# Designing a minibinder against a putative GAF sensor protein from Pseudomonas

Target sequence: MNPALFDSFINLLPRLEQQLSQGVGHRYMTVLVYDDLAEAERVFSSNPAVYPATGRKSFKQAPIMARVRDTGRPYVAMDRPALIRDFPDHETIFAMDCGSLVNLPIRIAGEIVGQINLLHEQHFYTEHKVESALRIVSMTVAEWVSINPTSHSAAK

Starting binder sequence: SFVAYFRALMKIYREFKEMLGLDPEERKKKQFNSAKKVFKSKGVDASDEEVKEVVDYIADYVRKNR

This is the structural model for those sequences.
Amino acid sequence: MNPALFDSFINLLPRLEQQLSQGVGHRYMTVLVYDDLAEAERVFSSNPAVYPATGRKSFKQAPIMARVRDTGRPYVAMDRPALIRDFPDHETIFAMDCGSLVNLPIRIAGEIVGQINLLHEQHFYTEHKVESALRIVSMTVAEWVSINPTSHSAAK
Amino acid sequence: SFVAYFRALMKIYREFKEMLGLDPEERKKKQFNSAKKVFKSKGVDASDEEVKEVVDYIADYVRKNR
């Protein structure tokens, strides 16, 4: 029963990807789970042949990721100039034929535990699309929380 | 809390992935000790039996999905 929460979260991610694809759209999606204040762990990729489903990303080397963790606000880059300005590894994004990106916080019980990253062509992610994506993530995560046992995991 | 347990499970998952290169007998012992420490550091009460159940599940998942 207790380890089933892990499995149910891992199985949630393909459903989130499908809902985000249908409601907003993306060429690629990844999910990061934050580990303490030092790093994030990649736990999902919509296309592992192009972007690995595993790996780590340091907050020291990813200031935008750190800002999303600390503020709980999404980040959006609508075009390549914004990516050049804010993402030191923007050439990796360009090599995937992408030019806009959104980072969406994953909030569980008021705490930011990770983020969803969506990538698409330049100018694809607008403020309206970011708002729609946030609603989809929030609703889907809330539903997932509501159907999982809350009793066994309590810290004191 | 729900979040404390969630964070503990995800940290255990991350650590177990790093242990795949160890000798199987050394890995098994280290996984149990690591999971106990993670639960304690996150303030999650877990008996040795509950820790072993989680360890067995996540270790198996990690091996099957490397």

Every structure and outcome here is a computed view of the interface, not a laboratory measurement.

## Phe2Ile and Leu9Ile

When introduced into the starting binder, Phe2Ile and Leu9Ile are predicted to impair binding. Phe2, on the binder's first helix, rests against target Leu5, Ile108, Trp144, Val145 and Asn148. Isoleucine only grazes this largely hydrophobic patch, probably because it is shorter, and binder Ile9 loses target Leu5. The starting sequence remains the working design.

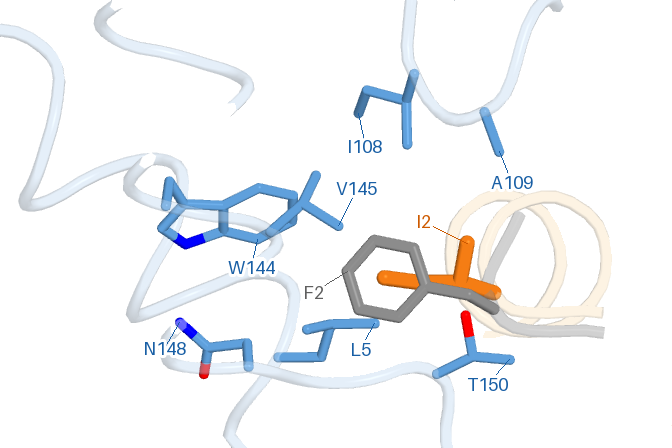
Phe2Ile near target Leu5, Ile108 and Trp144, with the old side chain gray, the new one orange and target residues blue. These views use one predicted model apiece and draw its polar contacts as dashes; a bond that most other predictions lack is treated as absent in the text.

## Glu18Pro, Tyr57Lys and Ile58Leu

If Glu18Pro, Tyr57Lys and Ile58Leu are made, binding is likely to be poorer. Proline gives up the salt bridge to target Arg56 and may strain the first helix. On the binder's third helix, both new residues lose target Phe6, and Lys57 also loses the hydrogen bond to target Asp7. None is kept.

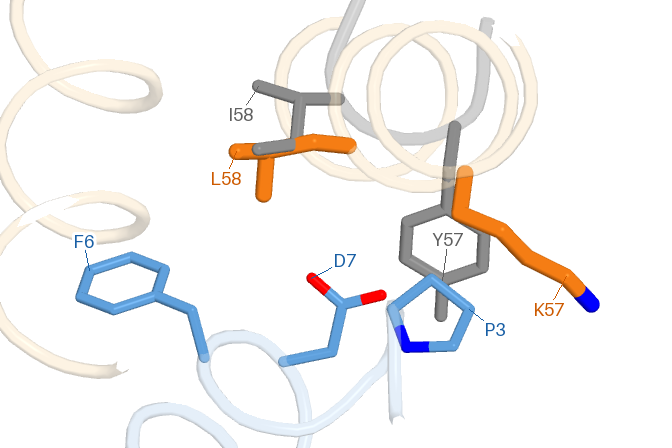
Tyr57Lys and Ile58Leu with target Pro3, Phe6 and Asp7.

## Leu9Ile and Glu50Asp

With Leu9Ile and Glu50Asp, predicted binding stays put. Binder Ile9 preserves leucine's contacts with target Leu5 and Phe6, while Asp50 on the third helix picks up target Met1. Both replacements conserve side-chain chemistry, which may explain the tolerance. The working design is unchanged.

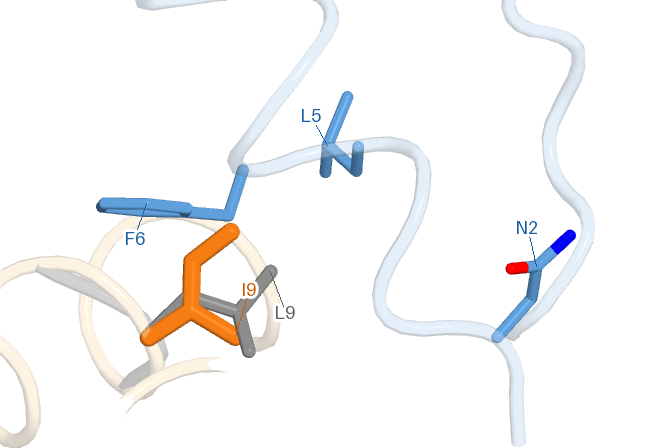
Leu9Ile beside target Asn2, Leu5 and Phe6.

## Phe6Met and Tyr13Arg

Edited by Phe6Met and Tyr13Arg, the binder is expected to bind about as strongly. Flexible methionine retains target Ile108 and Val113 but trades Phe9 and Trp144 for Leu5 and Phe6. Binder Arg13 still touches target Phe6 and adds a salt bridge to Asp7. Gains and losses may cancel, and neither replacement is adopted.

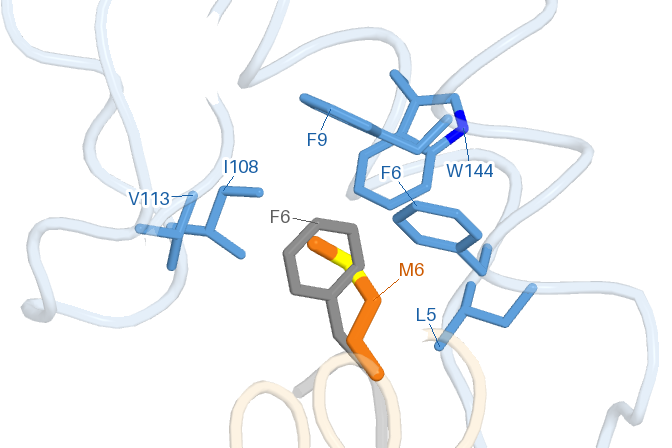
Phe6Met among target Leu5, Phe6, Phe9, Ile108, Val113 and Trp144.

## Arg7Lys and Glu18Thr

Introducing Arg7Lys and Glu18Thr has little predicted effect on binding. Lysine keeps the salt bridge to target Glu111, though not the hydrogen bond to the Ile112 backbone. Threonine abandons the salt bridge to target Arg56, suggesting that this pairing is dispensable. The working design stands.

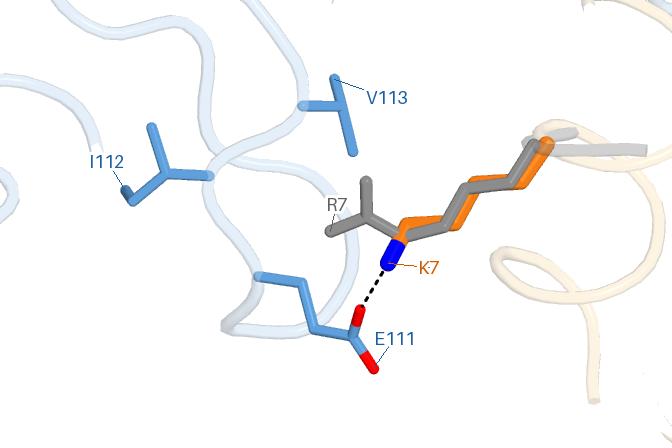
Arg7Lys near target Glu111, Ile112 and Val113.

## Leu9Val and Arg14Asp

If Leu9Val and Arg14Asp are made, binding is likely to weaken. The shorter valine no longer reaches target Leu5. Binder Arg14 forms salt bridges with target Asp35 and Glu39 but lies near the positive Arg56. Aspartate pairs with that arginine yet sits near target Glu41, so either charge may meet some repulsion. Both replacements are dropped.

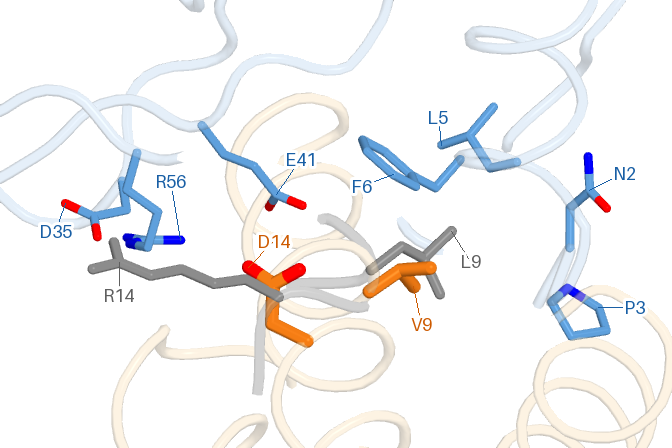
Arg14Asp and Leu9Val with target Leu5, Phe6, Asp35, Glu41 and Arg56.

## Phe6Met and Lys17Arg

With Phe6Met and Lys17Arg, predicted binding falls sharply. Binder Met6 now touches only target Phe9 and Ile108, while Arg17 rests on target Thr54 instead of forming lysine's salt bridge to Glu41. Methionine was tolerated earlier, so Arg17 or the combination is suspect, although the contacts hardly explain so large a drop. Neither is retained.

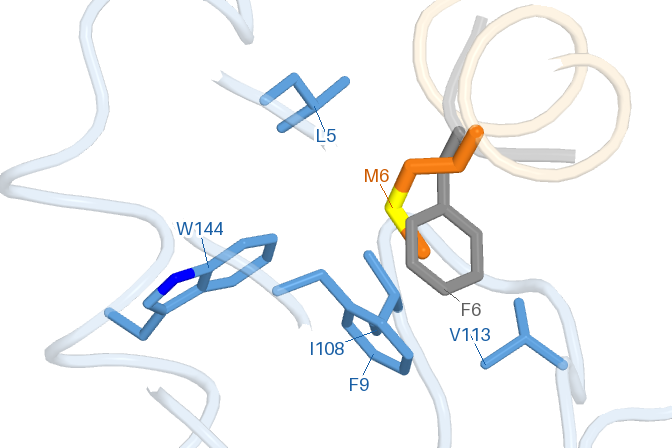
Phe6Met near target Phe9, Ile108, Val113 and Trp144.

## Ala4Asn, Leu9Ile and Lys17Met

Edited by Ala4Asn, Leu9Ile and Lys17Met, the binder is expected to bind less strongly. Binder position 4 makes no lasting contact either way, and Ile9 keeps leucine's partners. Uncharged Met17 swaps the salt bridge to target Glu41 for contact with Thr54, a possible but unproven cause. The working design stays as it is.

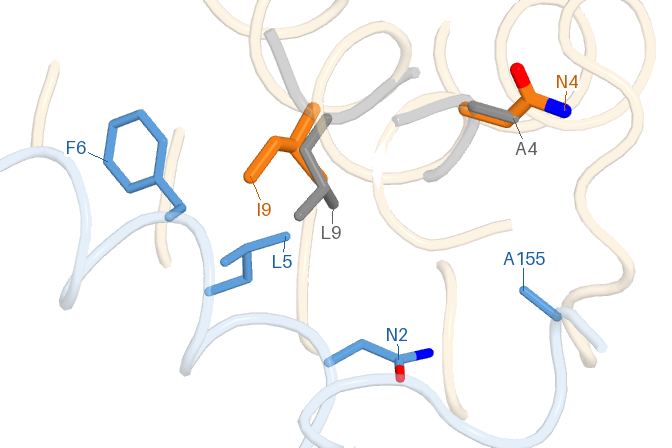
Leu9Ile and Ala4Asn with target Asn2, Leu5 and Phe6.

## Val3Asn and Phe6Leu

When introduced together, Val3Asn and Phe6Leu are predicted to impair binding. Binder Asn3 hydrogen-bonds to target Glu111 and the Ile108 backbone, replacing valine's nonpolar contact with Ile108. Binder Leu6 touches target Leu5 and Phe9 but no longer Ile108, Val113 or Trp144. Thinning both hydrophobic contacts at once may be costly, and the pair is discarded.

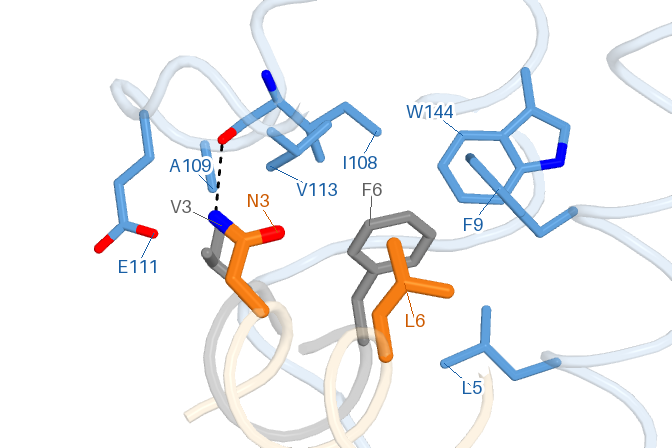
Phe6Leu and Val3Asn with target Leu5, Phe9, Ile108, Glu111 and Val113.

## Phe2Leu, Tyr13Leu and Tyr57Phe

If Phe2Leu, Tyr13Leu and Tyr57Phe are made, binding is likely to be much poorer. Binder Leu2 loses target Trp144 and Asn148, again suggesting that this patch prefers a ring. Binder Leu13 still meets target Phe6, while Phe57 keeps tyrosine's packing but lacks the hydroxyl that bonds to target Asp7. None goes forward.

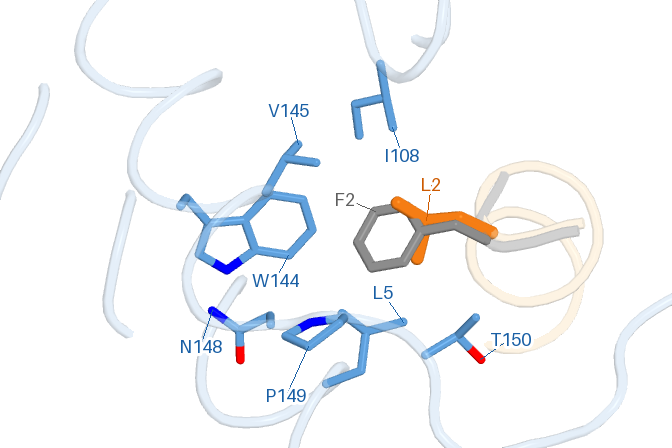
Phe2Leu near target Leu5, Ile108, Trp144 and Val145.

## Leu9Lys, Tyr13Phe and Tyr57Phe

With Leu9Lys, Tyr13Phe and Tyr57Phe, predicted binding drops steeply. The binder cannot be placed reliably, so there are no new contacts to read. A charge where leucine met target Leu5 and Phe6 is a plausible liability, but Tyr57Phe also appears in the previous mutant and could contribute. All are set aside.

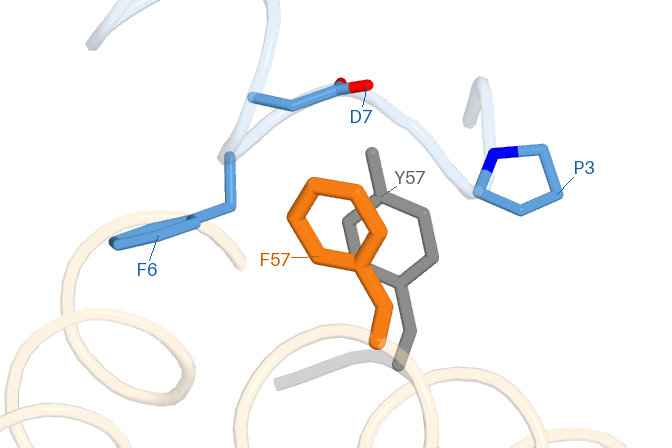
Tyr57Phe with target Pro3, Phe6 and Asp7.

## Arg7Lys and Arg14Gly

Edited by Arg7Lys and Arg14Gly, the binder is expected to bind more strongly. Binder Lys7 holds the salt bridge to target Glu111 and adds contact with Val113. Glycine surrenders arginine's salt bridges and merely brushes target Glu41, while binder Lys11 now packs against target Asp35. Removing bulk and charge near target Arg56 may help, though neither replacement is tested alone. This mutant becomes the working design.

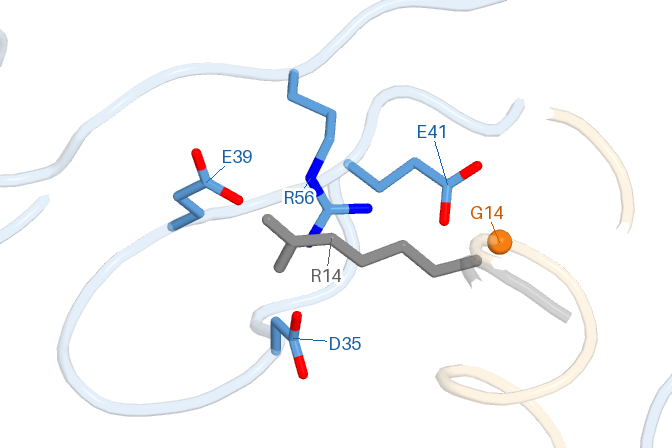
Arg14Gly near target Asp35, Glu39, Glu41 and Arg56.

## Phe6Leu, Tyr13His and Gly14Arg

Introducing Phe6Leu, Tyr13His and Gly14Arg into the new working design has little predicted effect on binding. Binder Leu6 retains only target Leu5 and Phe9, and His13 keeps target Phe6 but loses Ile10. The restored arginine forms salt bridges with target Asp35, Glu39 and Glu41, again close to Arg56. These replacements are not adopted.

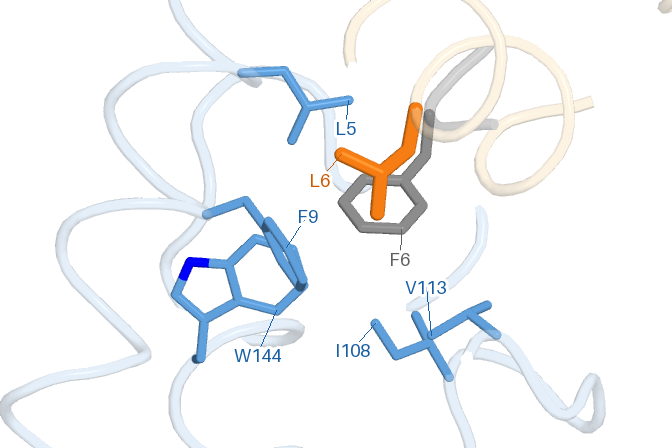
Phe6Leu near target Leu5, Phe9, Ile108, Val113 and Trp144.

## Phe6Leu and Gly14Arg

If only Phe6Leu and Gly14Arg are made, binding is likely to be poorer than the working design's. Leucine again withdraws from target Ile108, Val113 and Trp144, and arginine pairs with target Asp35 and Glu41 near Arg56. This mutant differs from the previous one only in having Tyr13, so histidine seems preferable in this background, for reasons the contacts do not reveal. Neither replacement is kept.

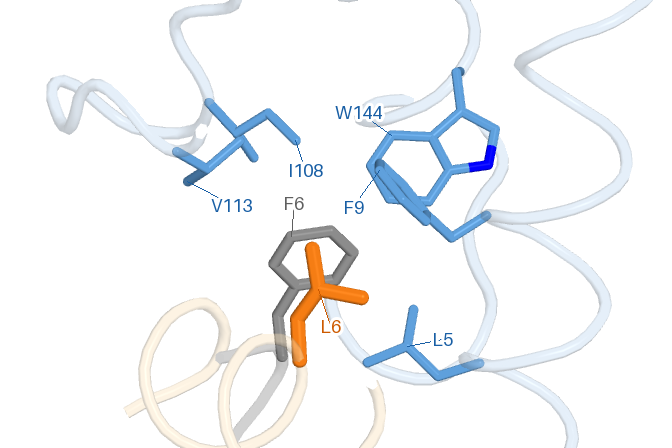
Phe6Leu with target Leu5, Phe9, Ile108, Val113 and Trp144.

## Phe6Leu, Met10Val and Tyr13His

With Phe6Leu, Met10Val and Tyr13His, predicted binding goes up. Compact Val10 keeps methionine's contacts with target Phe6, Phe9 and Val33. Binder Leu6 covers only target Leu5 and Phe9, and His13 stays on target Phe6. Binder Lys7 exchanges its salt bridge for a hydrogen bond to the target Ile112 backbone. The smaller side chains may seat the helix better together, since leucine brought no gain in earlier combinations. All three enter the working design.

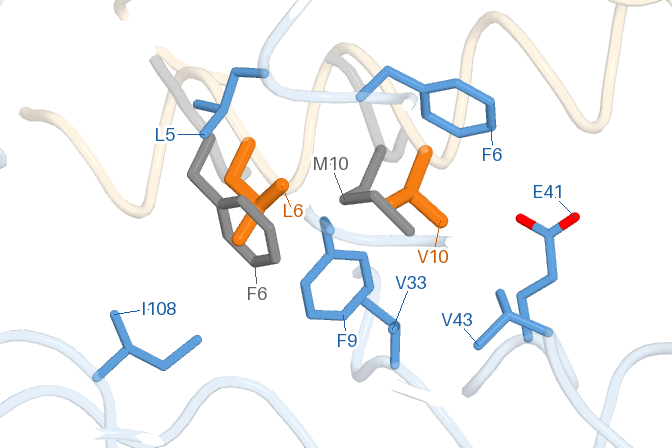
Met10Val and Phe6Leu with target Leu5, Phe6, Phe9 and Val33.

## Leu9Tyr, Glu53Asp and Tyr61His

Edited by Leu9Tyr, Glu53Asp and Tyr61His, the binder is expected to bind far less strongly. Binder Tyr9 gains target Met1 and Asn2 but loses Leu5, as does binder Tyr5, hinting at crowding. On the third helix, Asp53 loses a faint contact with target Pro3, while His61 keeps target Phe6 and hydrogen-bonds to Asp7. The working design is unchanged.

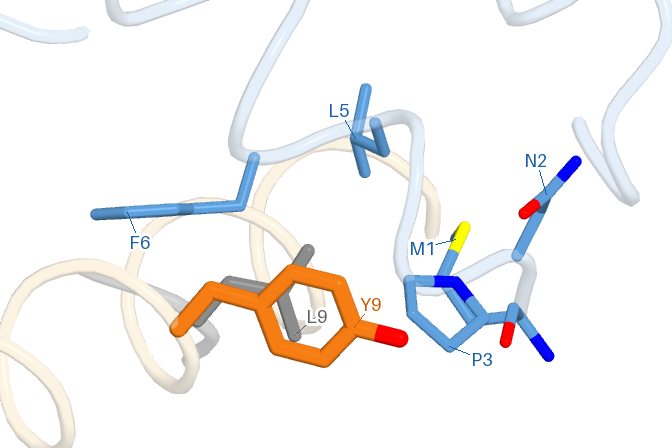
Leu9Tyr beside target Met1, Asn2, Pro3, Leu5 and Phe6.

## Tyr5Glu and Leu9Phe

When introduced into the working design, Tyr5Glu and Leu9Phe are predicted to impair binding. Glutamate keeps only target Met1, losing tyrosine's packing against Asn2 and Leu5 and its hydrogen bond to the Asn2 backbone. Binder Phe9 extends to target Met1 and Asn2, but the wider contact apparently does not compensate. Both are dropped.

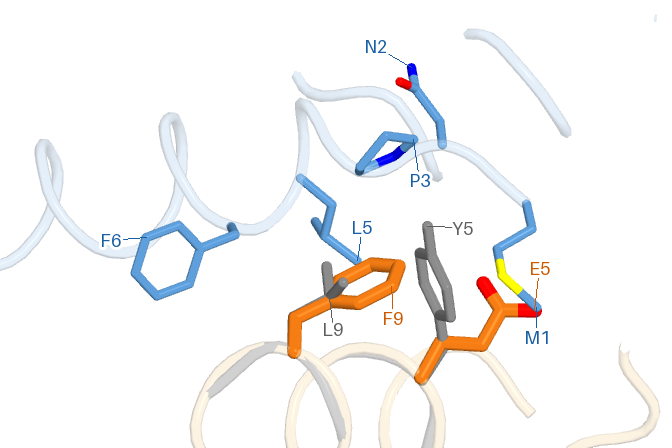
Leu9Phe and Tyr5Glu with target Met1, Asn2, Pro3, Leu5 and Phe6.

## The final design

The best design carries Phe6Leu, Arg7Lys, Met10Val, Tyr13His and Arg14Gly. Its interface is modelled with confidence, and it is predicted to bind far better than the starting binder.

Final binder sequence: SFVAYLKALVKIHGEFKEMLGLDPEERKKKQFNSAKKVFKSKGVDASDEEVKEVVDYIADYVRKNR

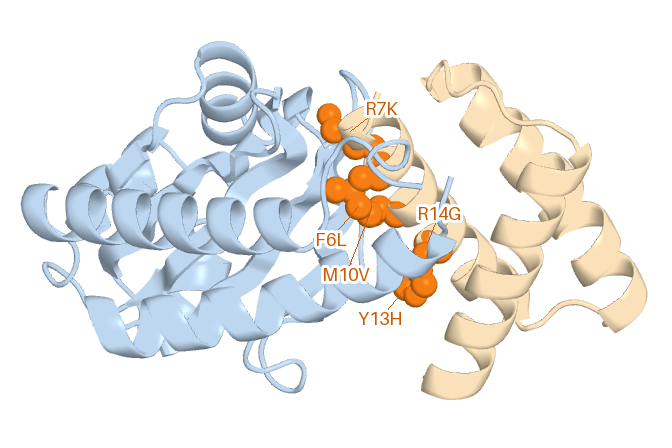
The final complex, with the target pale blue, the binder pale orange and side chains that differ from the start as orange spheres.

## What this target wants from a binder

The predictions favor hydrophobic coverage of the target's N-terminal helix and neighboring strands, though replacements come in groups and individual preferences are inferred. On the binder, they favor aromatic Phe2 against target Trp144, nonpolar Val3 against Ile108, and Tyr5 along the target's N-terminus. Medium-sized aliphatic residues at binder positions 6, 9 and 10 cover target Leu5, Phe6 and Phe9, with Leu6 favored only alongside Val10, His13 and Gly14. The third helix contributes Tyr57 against target Pro3, and Ile58 and Tyr61 against target Phe6.

Among polar contacts, the favored design places lysines at binder positions 7, 11 and 42, the first at the target Ile112 backbone and the others paired with target Asp35. More salt bridges do not reliably improve predicted binding: glycine is favored at binder position 14, which faces mixed charges.

The predictions argue against shrinking binder Phe2, replacing Tyr5, Lys17 or Tyr57, and putting a ring, a charge or a shorter side chain in place of Leu9.